The target is a flavin reductase from Pseudomonadota.

Target sequence: MDSQQFRAALGMFATGVTVVTVRSADGELVGLTANSFNSVSLEPPLVLWSLARRAGSMPVFTRGSHYAINILAADQKELAQRFATRDIDRFAGVAWREGAGGAPVLDGAVAVFECANRSRYEEGDHVIFVGEVERCTARPGAQPLIFHGGRYFTELPI

Starting minibinder sequence: MTKEELIAEIEAEREKLLNMEDSPKFFKEYDESYERFMKLAGDDEELREAVISAMTYAMFEHWDKN

The two are predicted to dock like this:
């Protein structure tokens, strides 16, 4: 398969943008930007996301009892960039609150899924995380941050 | 600029982006080069595909590394 075709096709799938957040055993706050979120099951309530095997945060996410999946709003592009920036204190100046199992929940998201770390599946160069949702919130009317065609968007009327 | 020359520039920019470790510089360069290349590509489907492939890969790799 032509790798250019595969990458182009992946880029055409419009996604939301998330920051996935967890607290380490030492109490350190960890978070990263990802767009691999999807639903899995209504009963029980399950979601998934995937993390690269090479990610430095893999041990924290693997060992964490809980994590939060923060679905970003259109006005949170800078937060998406912040949680993809290395060698800074990603949580400095960021509004957050304590969620289930101590996982930080970011303010201003259009939706939040607070997950128990239920199971993990190794697949190629990533690990799929399946979360059992213990609490979720949504902000009706909030505009989402969208990634499509290699760019950020928000919703437009059609 | 020829179509082949533009494709070569797009691939070179992808490699430059893949090797950037400074994220603020990465995001600035990403946005600037995306706009430049799409303007040069115009309505050419092959060129637009090359831009999307290169830029999407660079962003996905950036997210995976950080």
């Amino acid at each position: 398969m032509d790798s250019q075709q595969f990458r182009a096709a992946l880029g055409m799938f419009a996604t939301g943008v998330t920051v996935v957040t967890v607290r380490s055993a030492d109490g350190e706050l960890v978070g990263l930007t990802a767009n691999s979120f999807n639903s899995v099951s209504l009963e029980p309530p399950l979601v998934l996301w995937s993390l690269a095997r090479r990610a430095g945060s893999m041990p924290v996410f693997t060992r964490g009892s809980h994590y939060a999946i923060n679905i970003l709003a259109a006005d949170q592009k800078e937060l998406a960039q912040r949680f993809a920036t290395r060698d800074i204190d990603r949580f400095a100046g960021v509004a957050w609150r304590e969620g289930a199992g101590g996982a930080p929940v970011l303010d201003g998201a259009v939706a939040v899924f607070e997950c128990a770390n239920r199971s993990r599946y190794e697949e190629g160069d990533h690990v799929i995380f399946v979360g059992e949702v213990e609490r979720c919130t949504a902000r009706p009317g909030a505009q989402p941050l969208i990634f499509h065609g290699g760019r950020y968007f928000t919703e437009l009327p059609i | 600029m020829t179509k082949e020359e533009l494709i070569a520039e797009i691939e070179a920019e992808r490699e430059k982006l893949l090797n950037m470790e400074d994220s603020p510089k990465f995001f600035k360069e990403y946005d600037e080069s995306y706009e430049r290349f799409m303007k040069l590509a115009g309505d050419d489907e092959e060129l637009r595909e090359a831009v999307i492939s290169a830029m999407t890969y660079a962003m996905f790799e950036h997210w995976d590394k950080n």

All structures and binding outcomes here are computed, not measured.

## Design 1: S53V and F60Y

Q: Do the binder mutations S53V and F60Y damage predicted binding?

A: They don't; it holds steady, so the starting binder remains the reference, the best design so far. In the binder's third helix, V53 sits closer against target Q4 and A8. Y60 keeps the ring's contacts with target L10 and F147, reaches R7 and hydrogen-bonds to N35, but these additions bring no clear benefit.

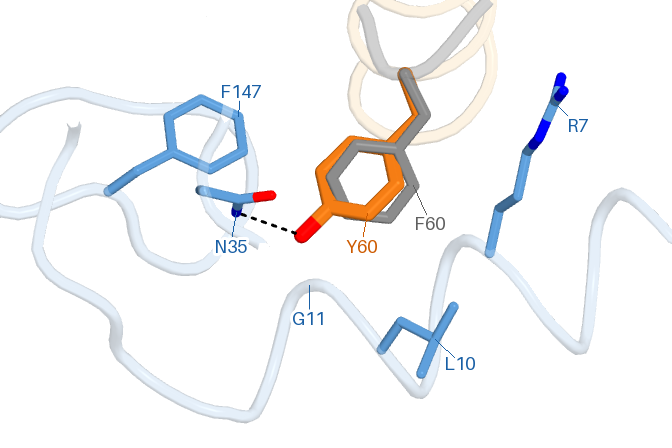
F60Y, with the old side chain in gray, the new one in orange, and target R7, L10, G11, N35 and F147 in blue. Throughout, dashed lines are the polar contacts of just the one model drawn; the discussion ignores those that don't recur across predictions.

## Design 2: A12K and E21D

Q: Do A12K and E21D hurt or help modelled binding?

A: Neither, and the reference stands. Position 12, in the first helix, makes no lasting target contact either way. In the loop, D21 forms a salt bridge with target R86, which E21 only grazed; exposure to water may limit its value.

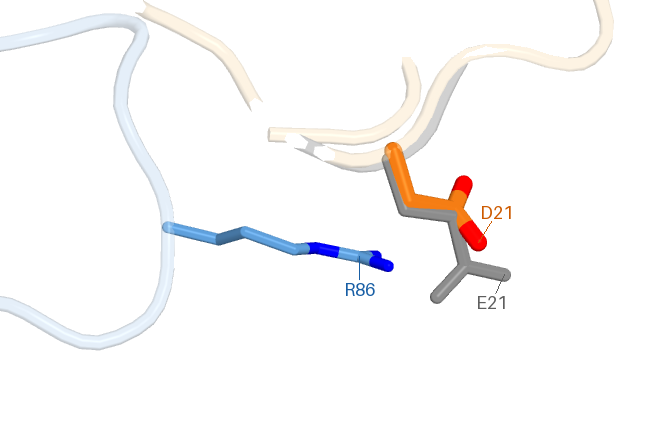
E21D beside target R86.

## Design 3: D31E and E49K

Q: In which direction do D31E and E49K push predicted binding?

A: Nowhere, so neither is kept. In the second helix, the longer E31 preserves the salt bridge to target K77 and adds a hydrogen bond to Q81, so either acid seems to serve. Binder position 49 stays off the interface.

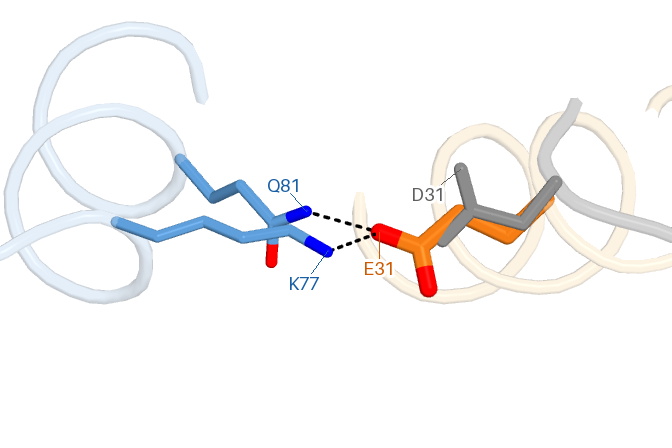
D31E with target K77 and Q81.

## Design 4: E61Q and H62T

Q: Is computed binding gained or reduced with E61Q and H62T?

A: Neither, and the reference is unchanged. Late in the third helix, Q61 gives up the salt bridge to target R54, and T62 the hydrogen bond to the target's A84 backbone. Binder N66 shifts toward target L32 and G56, which may compensate.

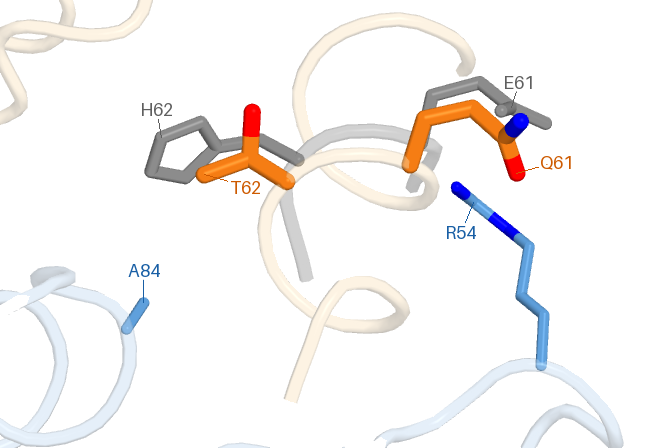
E61Q and H62T with target R54 and A84.

## Design 5: E21L and A50G

Q: True or false: relative to the reference, E21L and A50G favor predicted binding.

A: False; they weaken it and are dropped. L21 loses a faint contact with target R86, and nearby binder S23 lets go of target A84 and T85. Position 50 has no steady target contact, but glycine may destabilize its helix. Either mutation could be responsible.

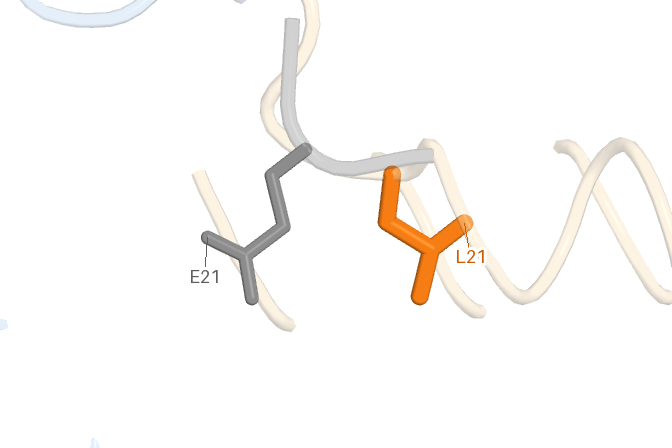
E21L, with the old binder laid onto the new pose and no target residue close enough to draw.

## Design 6: P24Y and E61K

Q: In what direction, if any, do P24Y and E61K move modelled binding?

A: It stays put, as does the reference. Early in the second helix, Y24 rests against target T85, which proline only brushed. K61 loses the salt bridge to target R54. The effects may cancel, or both may be small.

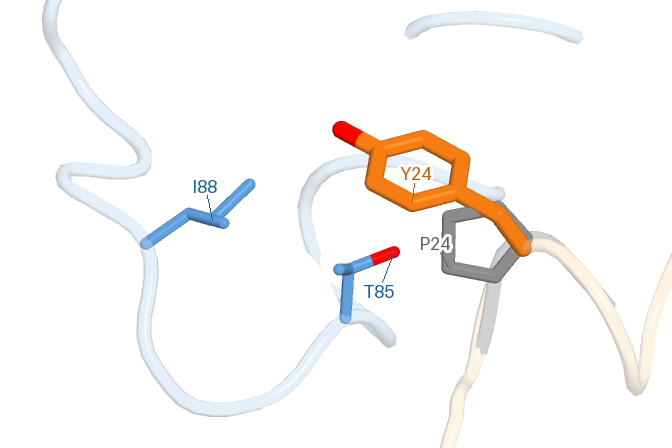
P24Y with target T85 and I88.

## Design 7: E21W and Y34D

Q: Do E21W and Y34D damage computed binding?

A: They don't; it is stable, and neither is kept. W21 lies against target R86. D34 trades tyrosine's contacts with target G149 and G150 for a salt bridge to R151. Binder S23 and E61 also lose contacts, perhaps offsetting any gain.

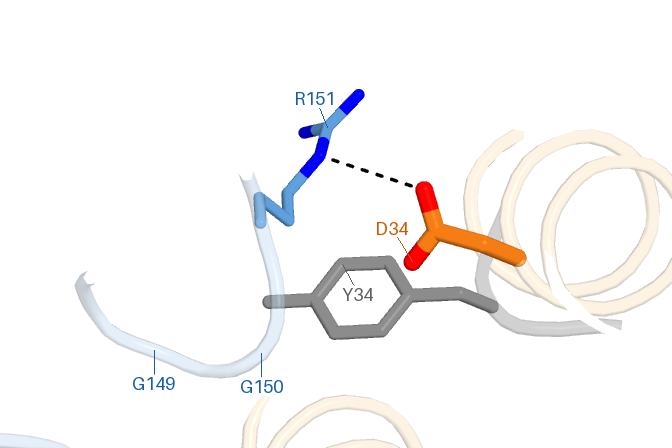
Y34D with target G149, G150 and R151.

## Design 8: M55H and N66Q

Q: Do M55H and N66Q hurt or help predicted binding?

A: They help, and this becomes the reference. At the binder's tip, the longer Q66 adds hydrogen bonds to the backbone of target A84 and T85, while binder D22 replaces S23 against that loop. Position 55 makes no steady contact, so Q66 is the likelier contributor, though it is not tested alone.

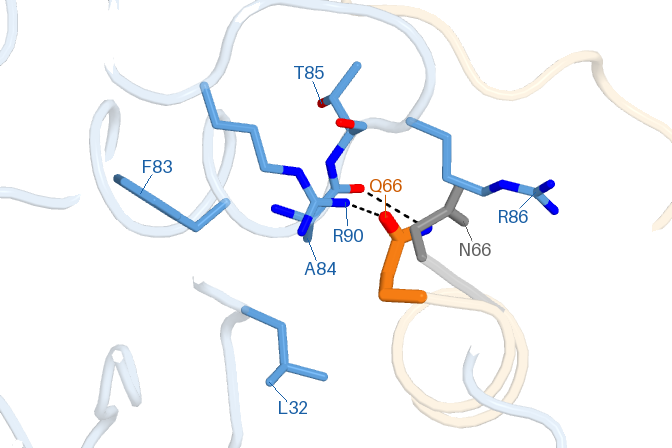
N66Q among target L32, F83, A84, T85, R86 and R90.

## Design 9: E35D, K39A and S53A

Q: Which way do E35D, K39A and S53A push modelled binding?

A: Upward, and all three join the reference. D35 keeps the salt bridge to target R151, position 39 remains out of contact, and A53 swaps a hydrogen bond with target Q4 for packing. Alanine favors helices, which may help, but the individual effects can't be separated.

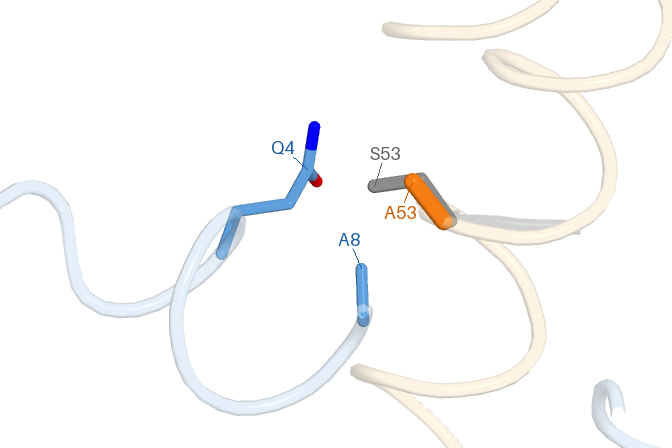
S53A with target Q4 and A8.

## Design 10: I52Q and F60Q

Q: Is predicted binding gained or reduced with I52Q and F60Q?

A: Reduced, so both are discarded. Q52 still meets target G149, but Q60 loses the ring's contacts with target L10, G11 and F147, keeping only R7. A polar amide probably suits this greasy patch poorly, though I52Q may share the blame.

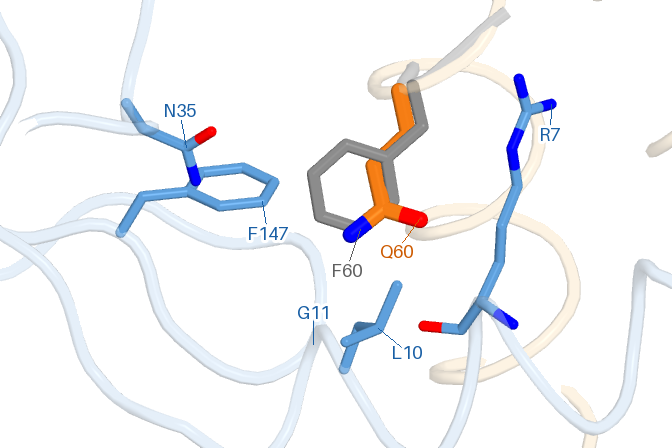
F60Q with target R7, L10, G11, N35 and F147.

## Design 11: Y34F and H62N

Q: True or false: Y34F and H62N favor computed binding over the reference.

A: True, and both carry forward. F34 loses the hydroxyl's hydrogen bond to target G149 but still covers G150 and R151. The smaller N62 keeps histidine's bond to the target's A84 backbone. Elsewhere, binder S23 replaces D22 at target R86, and binder Y57 hydrogen-bonds to target S3. These contacts don't single out a cause.

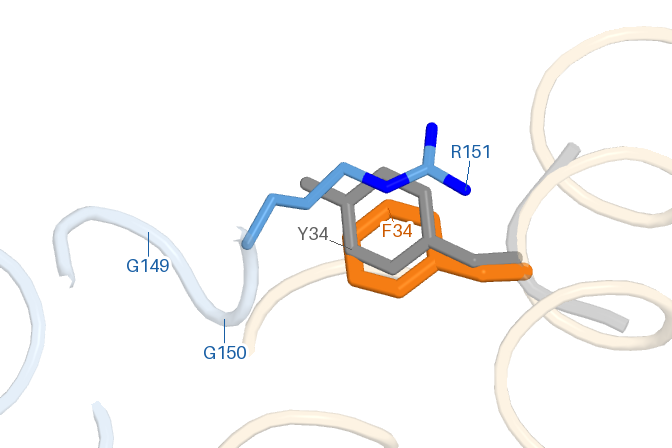
Y34F with target G149, G150 and R151.

## Design 12: D31Y, I52S and E61K

Q: Where, if anywhere, do D31Y, I52S and E61K move predicted binding?

A: Far downward, so the reference stays. No reliable bound structure emerges, leaving the new contacts unknown. In the reference, D31 pairs with target K77, I52 touches target G149, and E61 now bridges target R7 as well as R54. Removing both acids plausibly spoils the charge match.

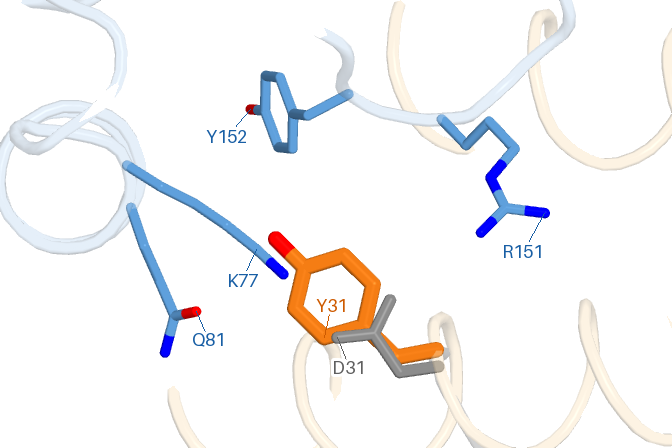
D31Y with target K77, Q81, R151 and Y152.

## Design 13: Y57K, E61P and W63V

Q: Do Y57K, E61P and W63V damage modelled binding?

A: They do, severely, and none is kept. The binder can no longer be placed with confidence. The mutations remove Y57's ring from target S3, Q4 and R7, E61's charge from the target arginines, and W63's bulk from target T33, N35 and F147. Proline may also break the helix.

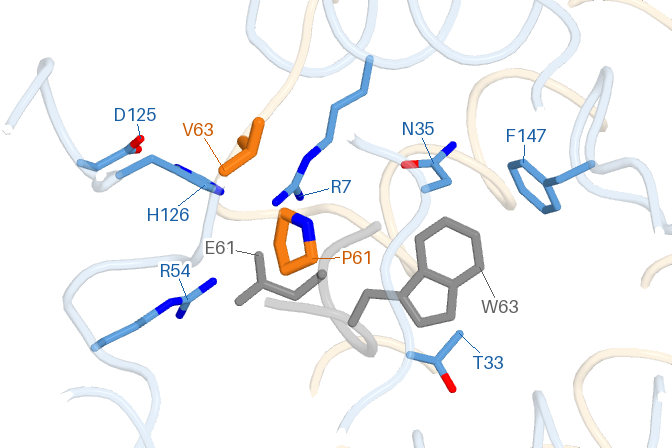
W63V and E61P laid onto the earlier design's pose, with target R7, T33, N35, R54, D125, H126 and F147.

## Design 14: E21M and E61R

Q: Do E21M and E61R hurt or help predicted binding?

A: They hurt badly and are dropped. M21 has no lasting contact, while R61 loses the salt bridges to target R7 and R54 and may repel them. Design 6 tolerates lysine here, so the acid may matter more once it also engages R7. M21 and shifted contacts at binder positions 22 to 24 could contribute too.

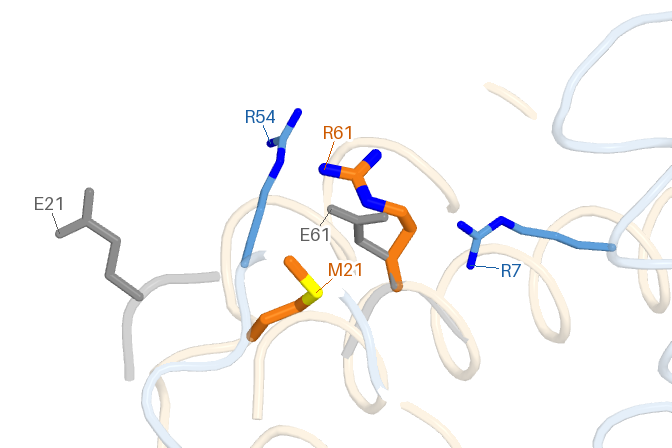
E61R and E21M, with target R7 and R54.

## Design 15: E21Y and Y57I

Q: In which direction do E21Y and Y57I push computed binding?

A: Downward, and the reference holds. Y21, like glutamate, only skims target R86. I57 touches target Q4 and A8 but loses tyrosine's packing and hydrogen bonds with S3 and R7, a plausible cause. Binder S23 and P24 lose contacts as well.

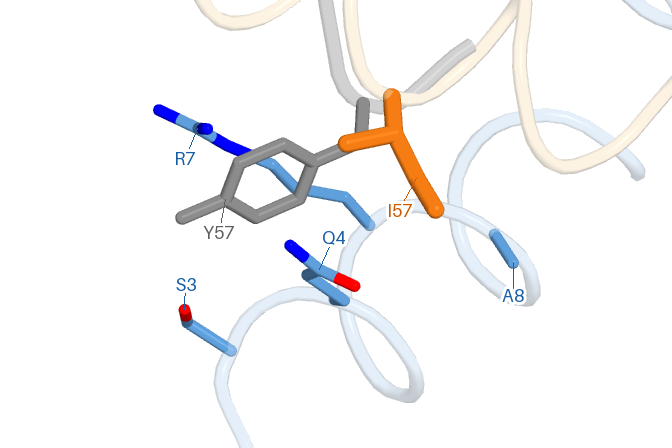
Y57I with target S3, Q4, R7 and A8.

## Design 16: R14H and F34H

Q: Is predicted binding gained or reduced with R14H and F34H?

A: Greatly reduced, so neither is kept. In the first helix, the shorter H14 loses arginine's hydrogen bond and close fit to target Q4. The more polar H34 retains target R151 but loses G150. Design 7 loses G150 without penalty, so that alone may not explain the drop.

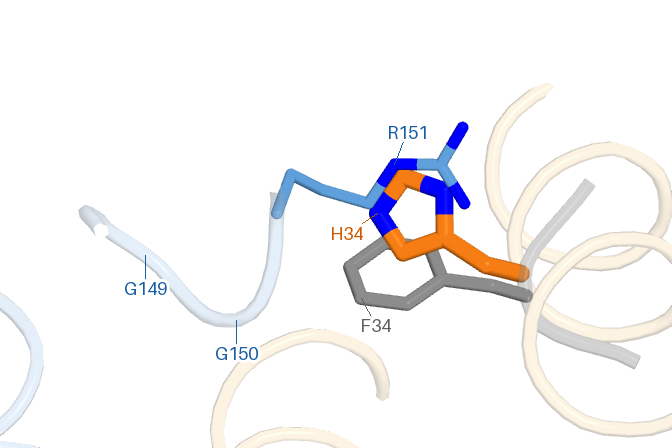
F34H with target G149, G150 and R151.

## What this target wants

The best binder is design 11, carrying Y34F, E35D, K39A, S53A, M55H, H62N and N66Q. It is predicted to bind far better than the start, with a confidently modelled interface.

Final sequence: MTKEELIAEIEAEREKLLNMEDSPKFFKEYDESFDRFMALAGDDEELREAVIAAHTYAMFENWDKQ

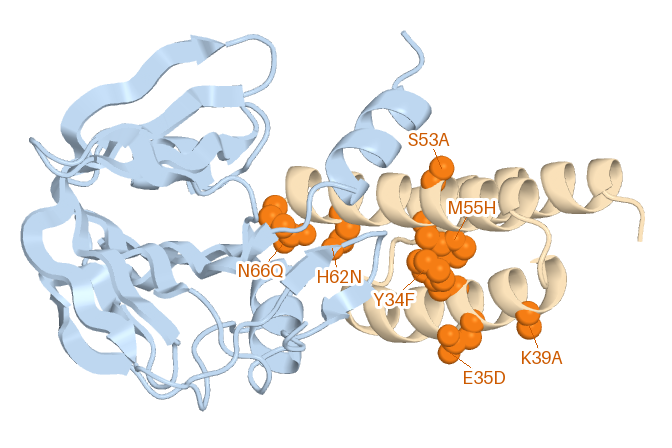
The final complex, with the target in pale blue, the binder in pale orange and side chains changed from the start as orange spheres.

The predictions favor an aromatic face on the binder's third helix: Y57 against target S3, Q4 and R7, F60 against target L10 and F147, and W63 against target T33, N35 and F147. Tyrosine also appears acceptable at 60. On the second helix, F34 suits target G150 and R151.

Around those rings, they favor acids facing positive charges, with binder D31, D35 and E61 meeting target K77, R151 and the R7/R54 pair, respectively. Binder N62 and Q66 offer amides to the target backbone at A84, while long R14 and small A53 meet target Q4.

The predictions discourage replacing the third helix's rings with smaller or charged side chains, putting glycine or proline in that helix, and reversing E61's charge once it engages both arginines. An extra contact does not guarantee a predicted gain, and because every design combines mutations, each single-position preference remains an inference.